Biochemist: The target is a CO dehydrogenase flavoprotein C-terminal domain-containing protein from Streptomycetaceae: MDQDAVMRAKVLLLGANRRVVRGPRGLSAYRVLTGVNPEVYGSKLVKVLVEAGRSPRVAELPQARVALLEEAVAVARGLSPANPYRARMLALAVAALDEEQGASETS

The starting antibody Fv, numbered sequentially along each chain, is: VH: EVQLVQSGAEVKKPGASVKVSCKASGYSFTGGFIYWVRQAPGQGLEWIGEIFILTLDTNFNEKFKSRATLTVDTSTSTAYLELSSLRSEDTAVYYCARYVTMKYWGQGTLVTVSS VL: DIQMTQSPSSLSASVGDRVTITCKASQNIYTFLAWFQQKPGKAPKGLIYSASTLQSGVPSRFSGSGSGTDFTLTISSLQPEDFATYYCQQYWLFPFTFGQGTKVEIK

Predicted complex (target, then binder):
């Protein structure tokens, strides 16, 4: 466990003054924090991963899009059934992944 | 197209182990889930477990957890199920499947456990 | 473990008939239910996920409905290639579990 990385991620999120920090900085921070506390940060990581898979940064990179969405599914599955966001996050991630892989099969 | 091709039928004695392979083609074998399911003769489907290729994290049906091992070899795009301490009730067709909803299935591998 | 109970266990129908198969979960699985078709000597084939979303390439005569504990697969106009055994499966919680199957026979 890299405690300096955890602290830097927490500081980044506090400084952003938003409920969900999106984009590459948010993604990096939520990956680190979900590693230590998935029940608190995992639902936000799912949201940011799905958004990252839809961003212009990976518009021409179908394997990168699929990889981001597969990670989102894995994160959602790791949430406790008691987590109030699990059902919604799992549904979001699964739908996004299938949409992406379905488009790939038909094009 | 996505294809999962499994190893051939096996005949084993009680107490032995079996290792079934599942070779993937038609997509990048760098992420995603491989699921394992079995079906005893004339019976329904039973989920064994899954492996997430990117992290190698596994989830098992508790019934199999002490005897089952799931691995992947990304250099050959192949997933493996190893089941140890075989019993006659382990006689079944073993399937691998891909995707979160098990959309793509291998053709199945018959494992027969008999004295 | 979440038990999945299908009914009927078997049915006989003619080409063109509307066929309905039900699946009941022993607890709330939200919409995390899939349907599979299996023909003799063949691997199962995915039909529906998320209770009602058709897998790509599945004919539109197949539809699914339900949420919570009660789910239905409907074939609006049975075709000769639809004679098979159908399974429901929950993927809300590990272990994933299947219904016992419903065999659809001609006549």
């Amino acid at each position: 466990m890299d405690q300096d990385a955890v602290m830097r991620a927490k500081v980044l999120l506090l400084g952003a003054n938003r409920r969900v920090v999106r984009g590459p900085r948010g993604l990096s921070a939520y990956r680190v924090l979900t590693g230590v506390n998935p029940e608190v940060y995992g639902s936000k990581l799912v949201k940011v991963l799905v958004e990252a898979g839809r961003s212009p940064r990976v518009a021409e990179l179908p394997q990168a899009r699929v990889a981001l969405l597969e990670e989102a599914v894995a994160v959602a599955r790791g949430l406790s059934p008691a987590n109030p966001y699990r059902a919604r996050m799992l549904a979001l991630a699964v739908a996004a992944l299938d949409e992406e892989q379905g488009a790939s099969e038909t094009s | 197209e996505v294809q999962l091709v499994q190893s051939g039928a096996e005949v084993k004695k009680p107490g032995a182990s079996v290792k079934v392979s599942c070779k993937a083609s038609g997509y990048s074998f760098t992420g995603g889930f491989i699921y394992w399911v079995r079906q005893a003769p004339g019976q329904g489907l039973e989920w064994i477990g899954e492996i997430f290729i990117l992290t190698l994290d596994t989830n098992f049906n508790e019934k199999f957890k002490s005897r089952a091992t799931l691995t992947v070899d990304t250099s050959t795009s192949t997933a493996y199920l190893e089941l140890s301490s075989l019993r006659s009730e382990d006689t079944a067709v073993y399937y691998c499947a891909r995707y979160v909803t098990m959309k793509y299935w291998g053709q199945g591998t018959l494992v027969t456990v008999s004295s | 473990d979440i038990q999945m109970t299908q009914s009927p266990s078997s049915l006989s129908a003619s080409v063109g008939d509307r066929v309905t198969i039900t699946c009941k979960a022993s607890q709330n699985i939200y919409t995390f239910l899939a349907w599979f078709q299996q023909k003799p000597g063949k691997a199962p084939k995915g039909l529906i996920y998320s209770a009602s979303t058709l897998q790509s390439g599945v004919p539109s005569r197949f539809s699914g409905s339900g949420s919570g504990t009660d789910f239905t697969l409907t074939i609006s106009s049975l075709q000769p290639e639809d004679f098979a055994t159908y399974y429901c499966q929950q993927y809300w919680l590990f272990p994933f579990t299947f219904g016992q199957g419903t065999k659809v026979e001609i006549k």

Structural biologist: Every effect rests on how a predicted interface scores, so structures and outcomes alike are computed, not measured.

Biochemist: What happens with asparagine in place of heavy Asp57, a CDR-H2 residue with no steady target contact?

Structural biologist: The mutant scores above the starting design and becomes the parent sequence. Asn57 makes no steady contact either, but heavy Tyr27 now meets target Ser104, and heavy Thr101 meets target Asp98. Removing a negative charge may suit this acidic site, though any effect seems indirect.

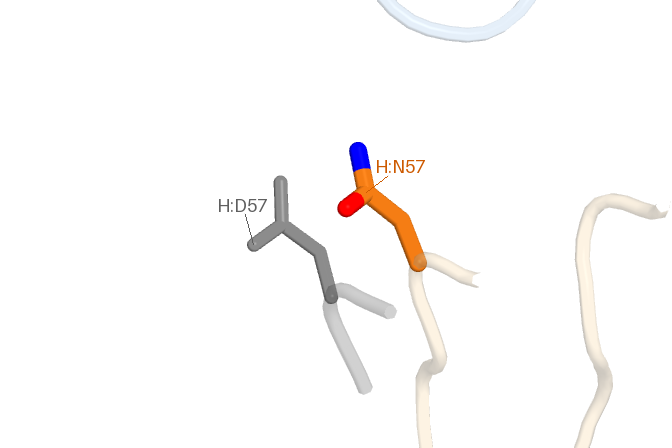
Asparagine in place of heavy Asp57, old side chain gray and new orange, with no target residue (blue in other close-ups) near enough to draw. These views use one predicted model apiece and draw its polar contacts as dashes; the text follows the consensus of the predictions, so the two can differ.

Biochemist: And tyrosine in place of light Trp92, in CDR-L3?

Structural biologist: The tryptophan lies against target Pro81, Arg86, Ala87 and Leu90, with a backbone hydrogen bond to Arg86. This mutant scores below the parent sequence. Tyrosine keeps that bond but packs only against Ala87, so a single ring probably covers too little of the patch.

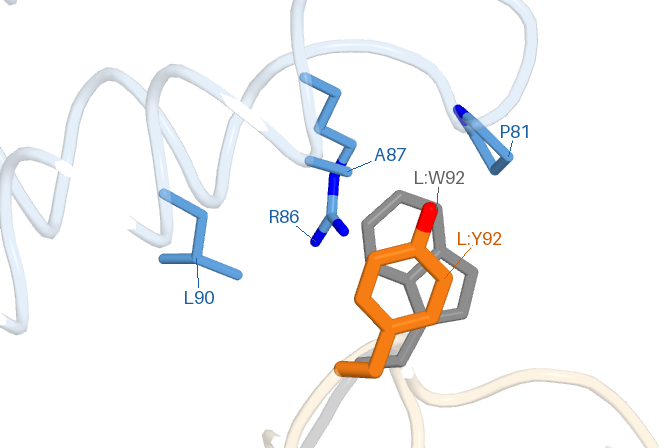
Tyrosine in place of light Trp92, with target Pro81, Arg86, Ala87 and Leu90.

Biochemist: Next door, light Leu93 rests on Pro81 in a target loop. What about threonine in its place?

Structural biologist: It scores below the parent sequence. Threonine only grazes Pro81 and Arg86, and some heavy-chain contacts disappear. Its hydroxyl may be a poor match for proline's nonpolar ring.

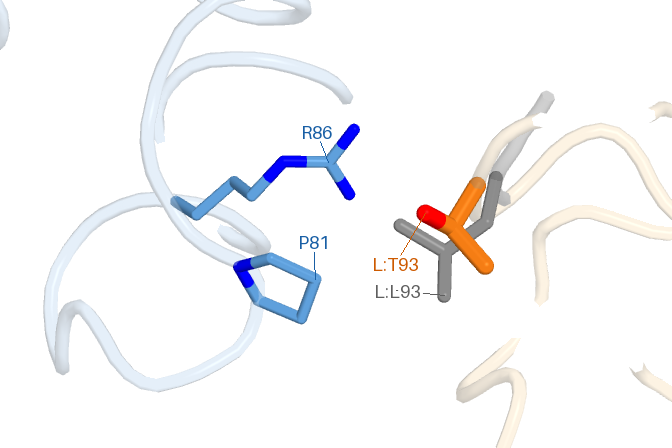
Threonine in place of light Leu93, with target Pro81 and Arg86.

Biochemist: How does tryptophan fare in place of light Phe96, which packs against target Arg77?

Structural biologist: That replacement scores below the parent sequence. Tryptophan still meets Arg77, but heavy Val100 loses its backbone hydrogen bond to target Gln101, and heavy Thr101 leaves target Asp98. The larger ring may displace neighboring CDR-H3.

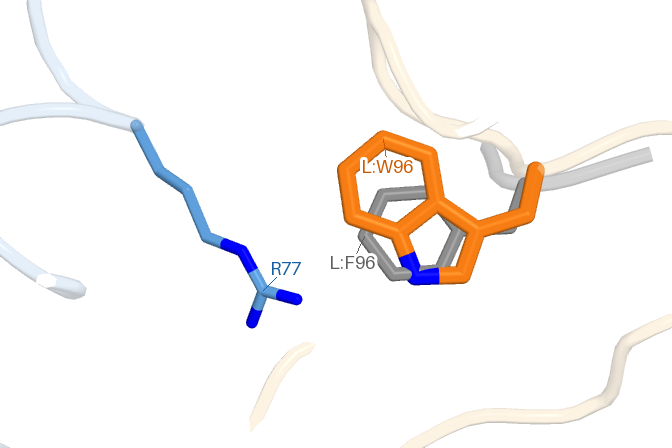
Tryptophan in place of light Phe96, with target Arg77.

Biochemist: In CDR-H3, what does leucine in place of heavy Val100 do?

Structural biologist: Besides bonding to Gln101, the valine nestles against Val94, Leu97 and Asp98 on a target helix. The mutant scores far below the parent sequence. Leucine retains only the Val94 contact, suggesting that a longer side chain cannot fit and pushes the loop away.

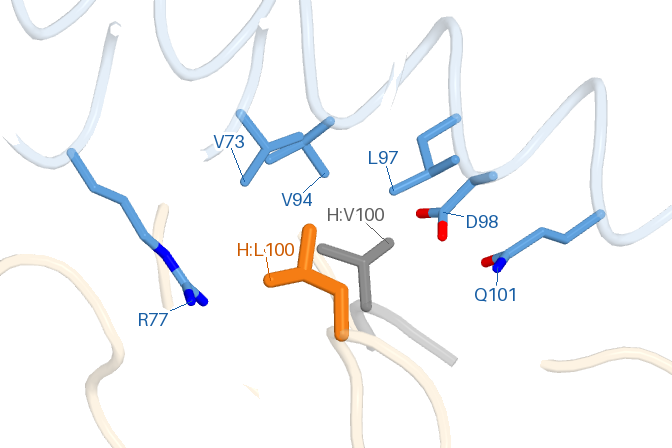
Leucine in place of heavy Val100, with target Val94, Leu97, Asp98 and Gln101.

Biochemist: Heavy Phe52, in CDR-H2, lies against target Glu70 and Ala74. What about arginine in its place?

Structural biologist: This scores above the parent sequence and is carried forward alongside Asn57. Arginine packs against Glu70 and forms a salt bridge with it, while heavy Leu54 also reaches that glutamate. A positive charge plausibly suits this acidic helix. The Tyr27 contact disappears, so it looks dispensable.

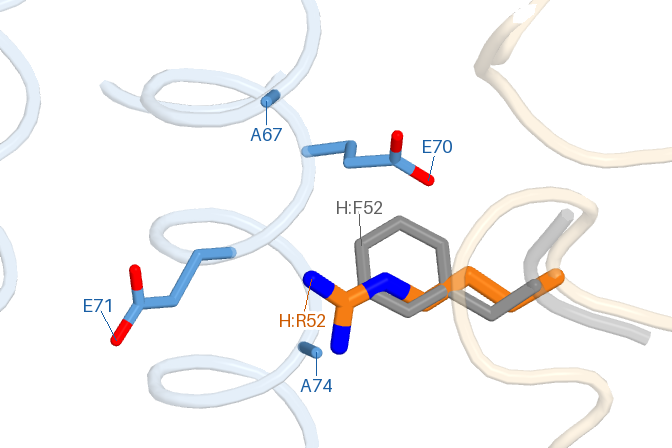
Arginine in place of heavy Phe52, with target Ala67, Glu70, Glu71 and Ala74.

Biochemist: And glutamine in place of heavy Phe33, the CDR-H1 residue covering target Glu70 and Val73?

Structural biologist: It scores about level with the parent sequence, which stays. Glutamine makes only glancing contacts, and heavy Arg52 loses its salt bridge. The contacts don't explain this tolerance, and that bridge may not be arginine's whole contribution.

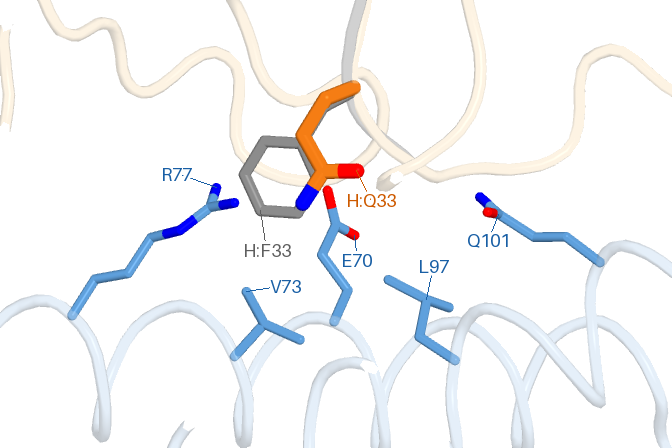
Glutamine in place of heavy Phe33, with target Glu70, Val73 and Arg77.

Biochemist: What of phenylalanine in place of heavy Leu54, which touches target Ala67 and Glu70?

Structural biologist: The two sequences score much alike, so leucine remains. The ring merely brushes Glu70, while heavy Arg52 picks up target Ala74. Close packing here seems optional.

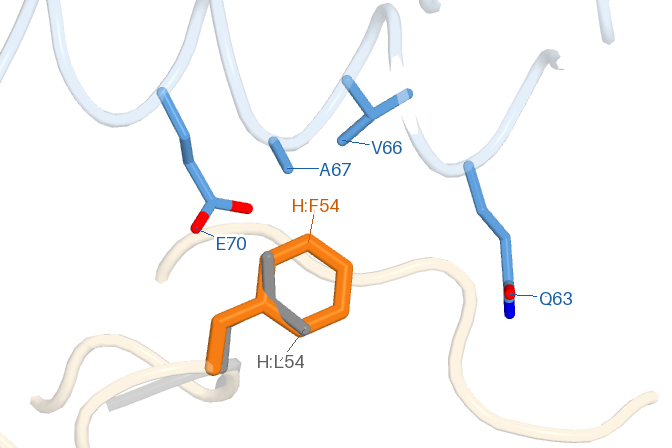
Phenylalanine in place of heavy Leu54, with target Ala67 and Glu70.

Biochemist: Heavy Thr30, in CDR-H1, meets target Gln63. Does leucine in its place matter?

Structural biologist: The score hardly moves, and threonine stays. Leucine meets the same glutamine, so the extra nonpolar surface apparently finds little to bury.

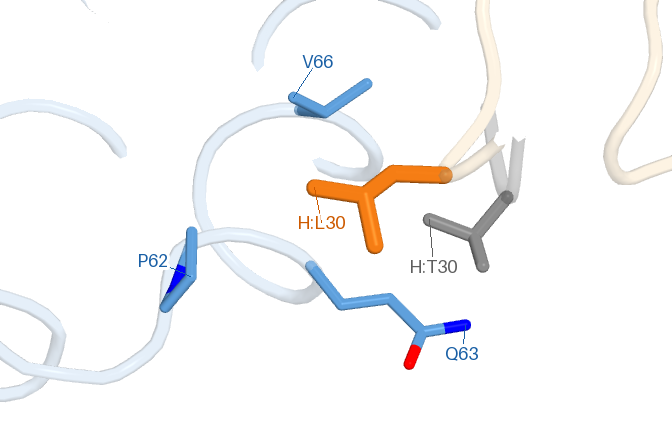
Leucine in place of heavy Thr30, with target Pro62, Gln63 and Val66.

Biochemist: And asparagine in place of heavy Gly26, which has no lasting target contact?

Structural biologist: That mutant scores on a par with the parent sequence and is set aside. Asparagine doesn't engage the target either, which probably explains it.

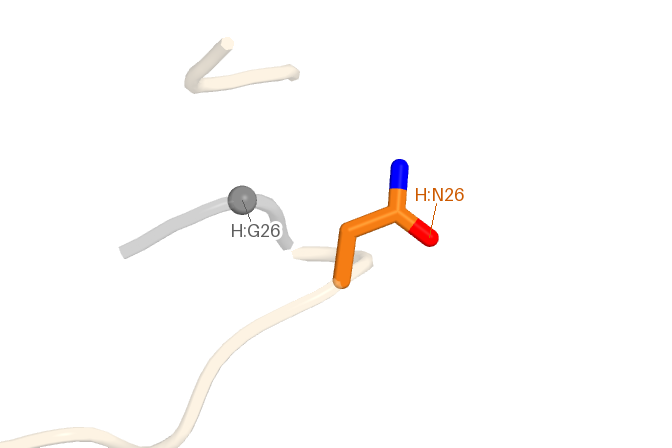
Asparagine in place of heavy Gly26, with no target residue near enough to draw.

Biochemist: Heavy Tyr99, in CDR-H3, leans on target Gln101 and Glu105. What does leucine do in its place?

Structural biologist: It scores about the same, and tyrosine stays. Leucine packs against Asp98 and Gln101. Heavy Gly31 and Leu54 gain backbone hydrogen bonds while heavy Val100 loses several contacts, so the changes may cancel.

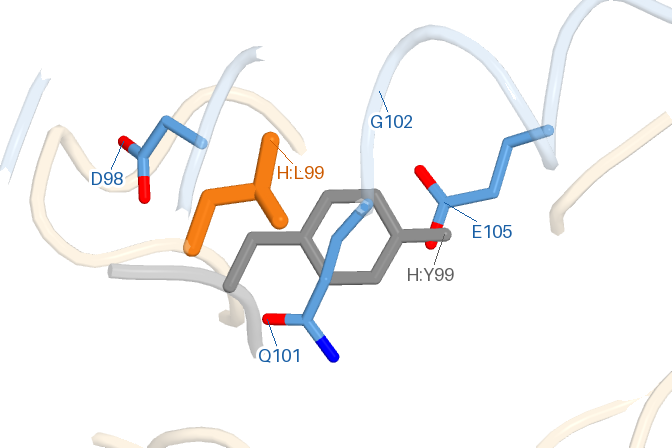
Leucine in place of heavy Tyr99, with target Asp98, Gln101 and Glu105.

Biochemist: What about serine in place of heavy Val100?

Structural biologist: The valine now touches target Val73 as well as Val94, Leu97, Asp98 and Gln101. The mutant scores level with the parent sequence and isn't kept. Serine holds on to Val94 and hydrogen-bonds to Asp98, while light Tyr49 and Phe96 lose their contacts. Given leucine's result, small size seems more important here than hydrophobicity.

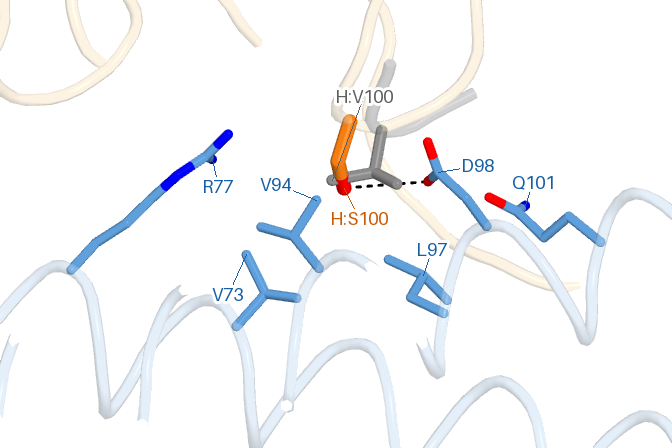
Serine in place of heavy Val100, with target Val73, Val94, Leu97 and Asp98.

Biochemist: And valine in place of light Leu93, against target Pro81?

Structural biologist: There is no real change in score, so leucine remains. Valine keeps the proline contact that the similarly shaped threonine weakened. That suggests nonpolar character matters, although the parent sequences differ.

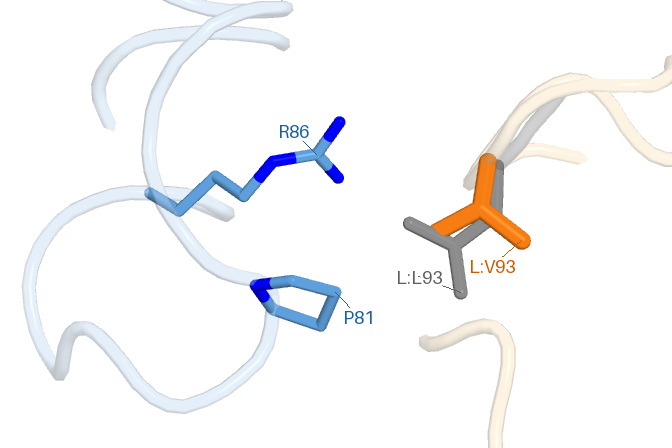
Valine in place of light Leu93, with target Pro81 and Arg86.

Biochemist: Light Phe94, in CDR-L3, lies against target Arg77. How does tyrosine do in its place?

Structural biologist: It roughly ties with the parent sequence and isn't adopted. The ring still meets Arg77, and the hydroxyl finds no evident partner.

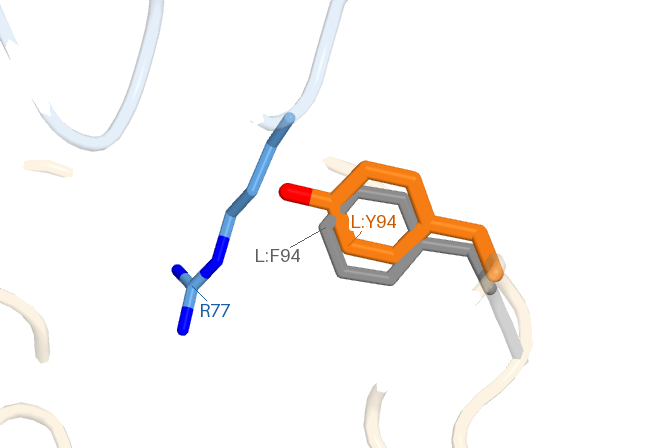
Tyrosine in place of light Phe94, with target Arg77.

Biochemist: What about phenylalanine in place of heavy Tyr99, beside target Gln101 and Glu105?

Structural biologist: The score holds steady, and the parent sequence stands. Both contacts survive, so the hydroxyl appears unnecessary.

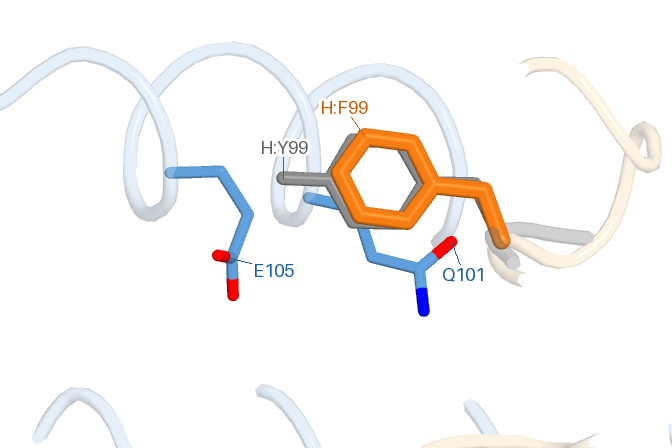
Phenylalanine in place of heavy Tyr99, with target Gln101 and Glu105.

Biochemist: And aspartate in place of light Phe94, the ring on target Arg77?

Structural biologist: This scores much like the parent sequence, so phenylalanine stays. Aspartate forms a salt bridge with Arg77, but heavy Tyr35 loses its hydrogen bond to that arginine. One interaction may simply be traded for another.

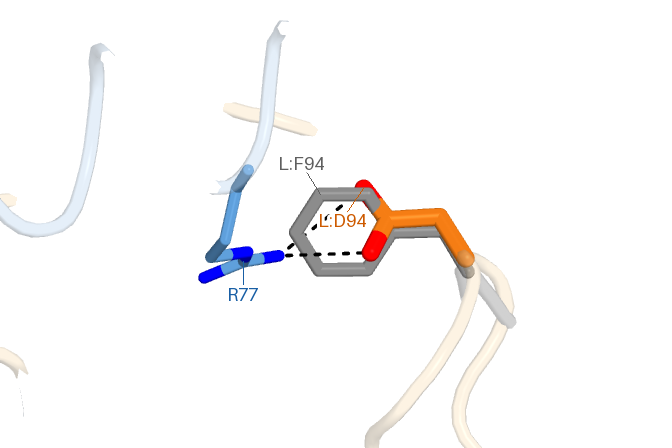
Aspartate in place of light Phe94, with target Arg77.

Biochemist: Light Tyr49, in the framework, packs against target Asp98 and hydrogen-bonds to it. What does glutamine do in its place?

Structural biologist: The mutant scores about even with the parent sequence and isn't retained. Glutamine scarcely reaches Asp98, so that contact probably contributes little.

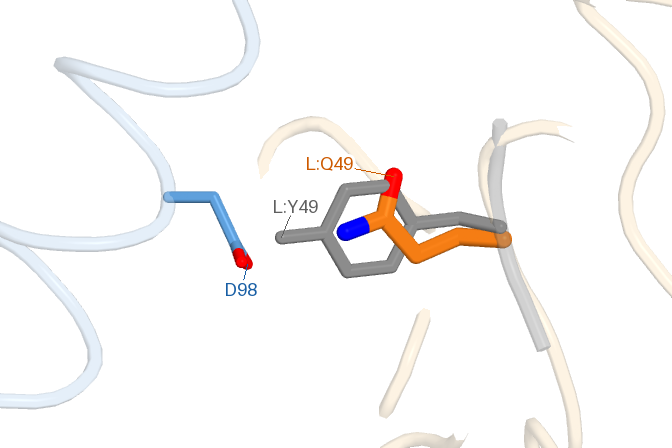
Glutamine in place of light Tyr49, with target Asp98.

Biochemist: Which design comes out best?

Structural biologist: The one with asparagine in place of heavy Asp57 and arginine in place of heavy Phe52. It scores far above the start, with a confidently predicted interface: VH: EVQLVQSGAEVKKPGASVKVSCKASGYSFTGGFIYWVRQAPGQGLEWIGEIRILTLNTNFNEKFKSRATLTVDTSTSTAYLELSSLRSEDTAVYYCARYVTMKYWGQGTLVTVSS VL: DIQMTQSPSSLSASVGDRVTITCKASQNIYTFLAWFQQKPGKAPKGLIYSASTLQSGVPSRFSGSGSGTDFTLTISSLQPEDFATYYCQQYWLFPFTFGQGTKVEIK

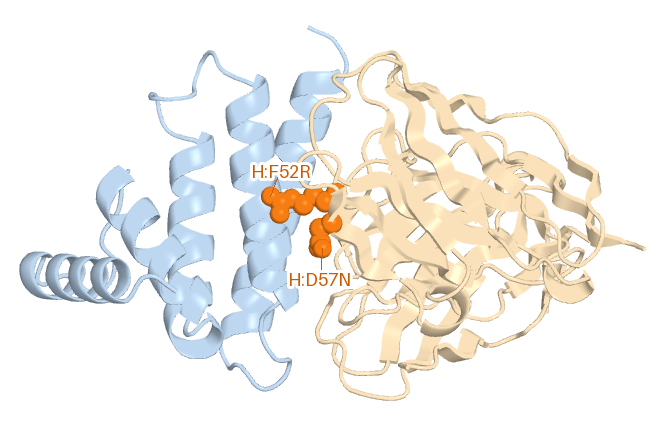
The final complex, target pale blue and binder pale orange, with side chains that differ from the start as orange spheres.

Biochemist: So what does this target want from a binder?

Structural biologist: On this mostly helical face, the predictions favor arginine at heavy 52, facing target Glu70, and neutral asparagine over aspartate at heavy 57. They favor a small residue at heavy 100, near target Val94, tryptophan at light 92 across the patch from Pro81 to Leu90, and nonpolar leucine or valine at light 93.

Target Arg77 is held by heavy Tyr35 and Glu50 and light Phe94 and Phe96, while target Glu105 pairs with heavy Lys103 and Tyr104. Of these, only the phenylalanines are varied here. Heavy 26, 30, 33, 54 and 99 and light 49 and 94 tolerate the replacements tried, without gain.

The predictions argue against extra bulk at light 96 and especially heavy 100, a smaller ring at light 92, and polar threonine at light 93.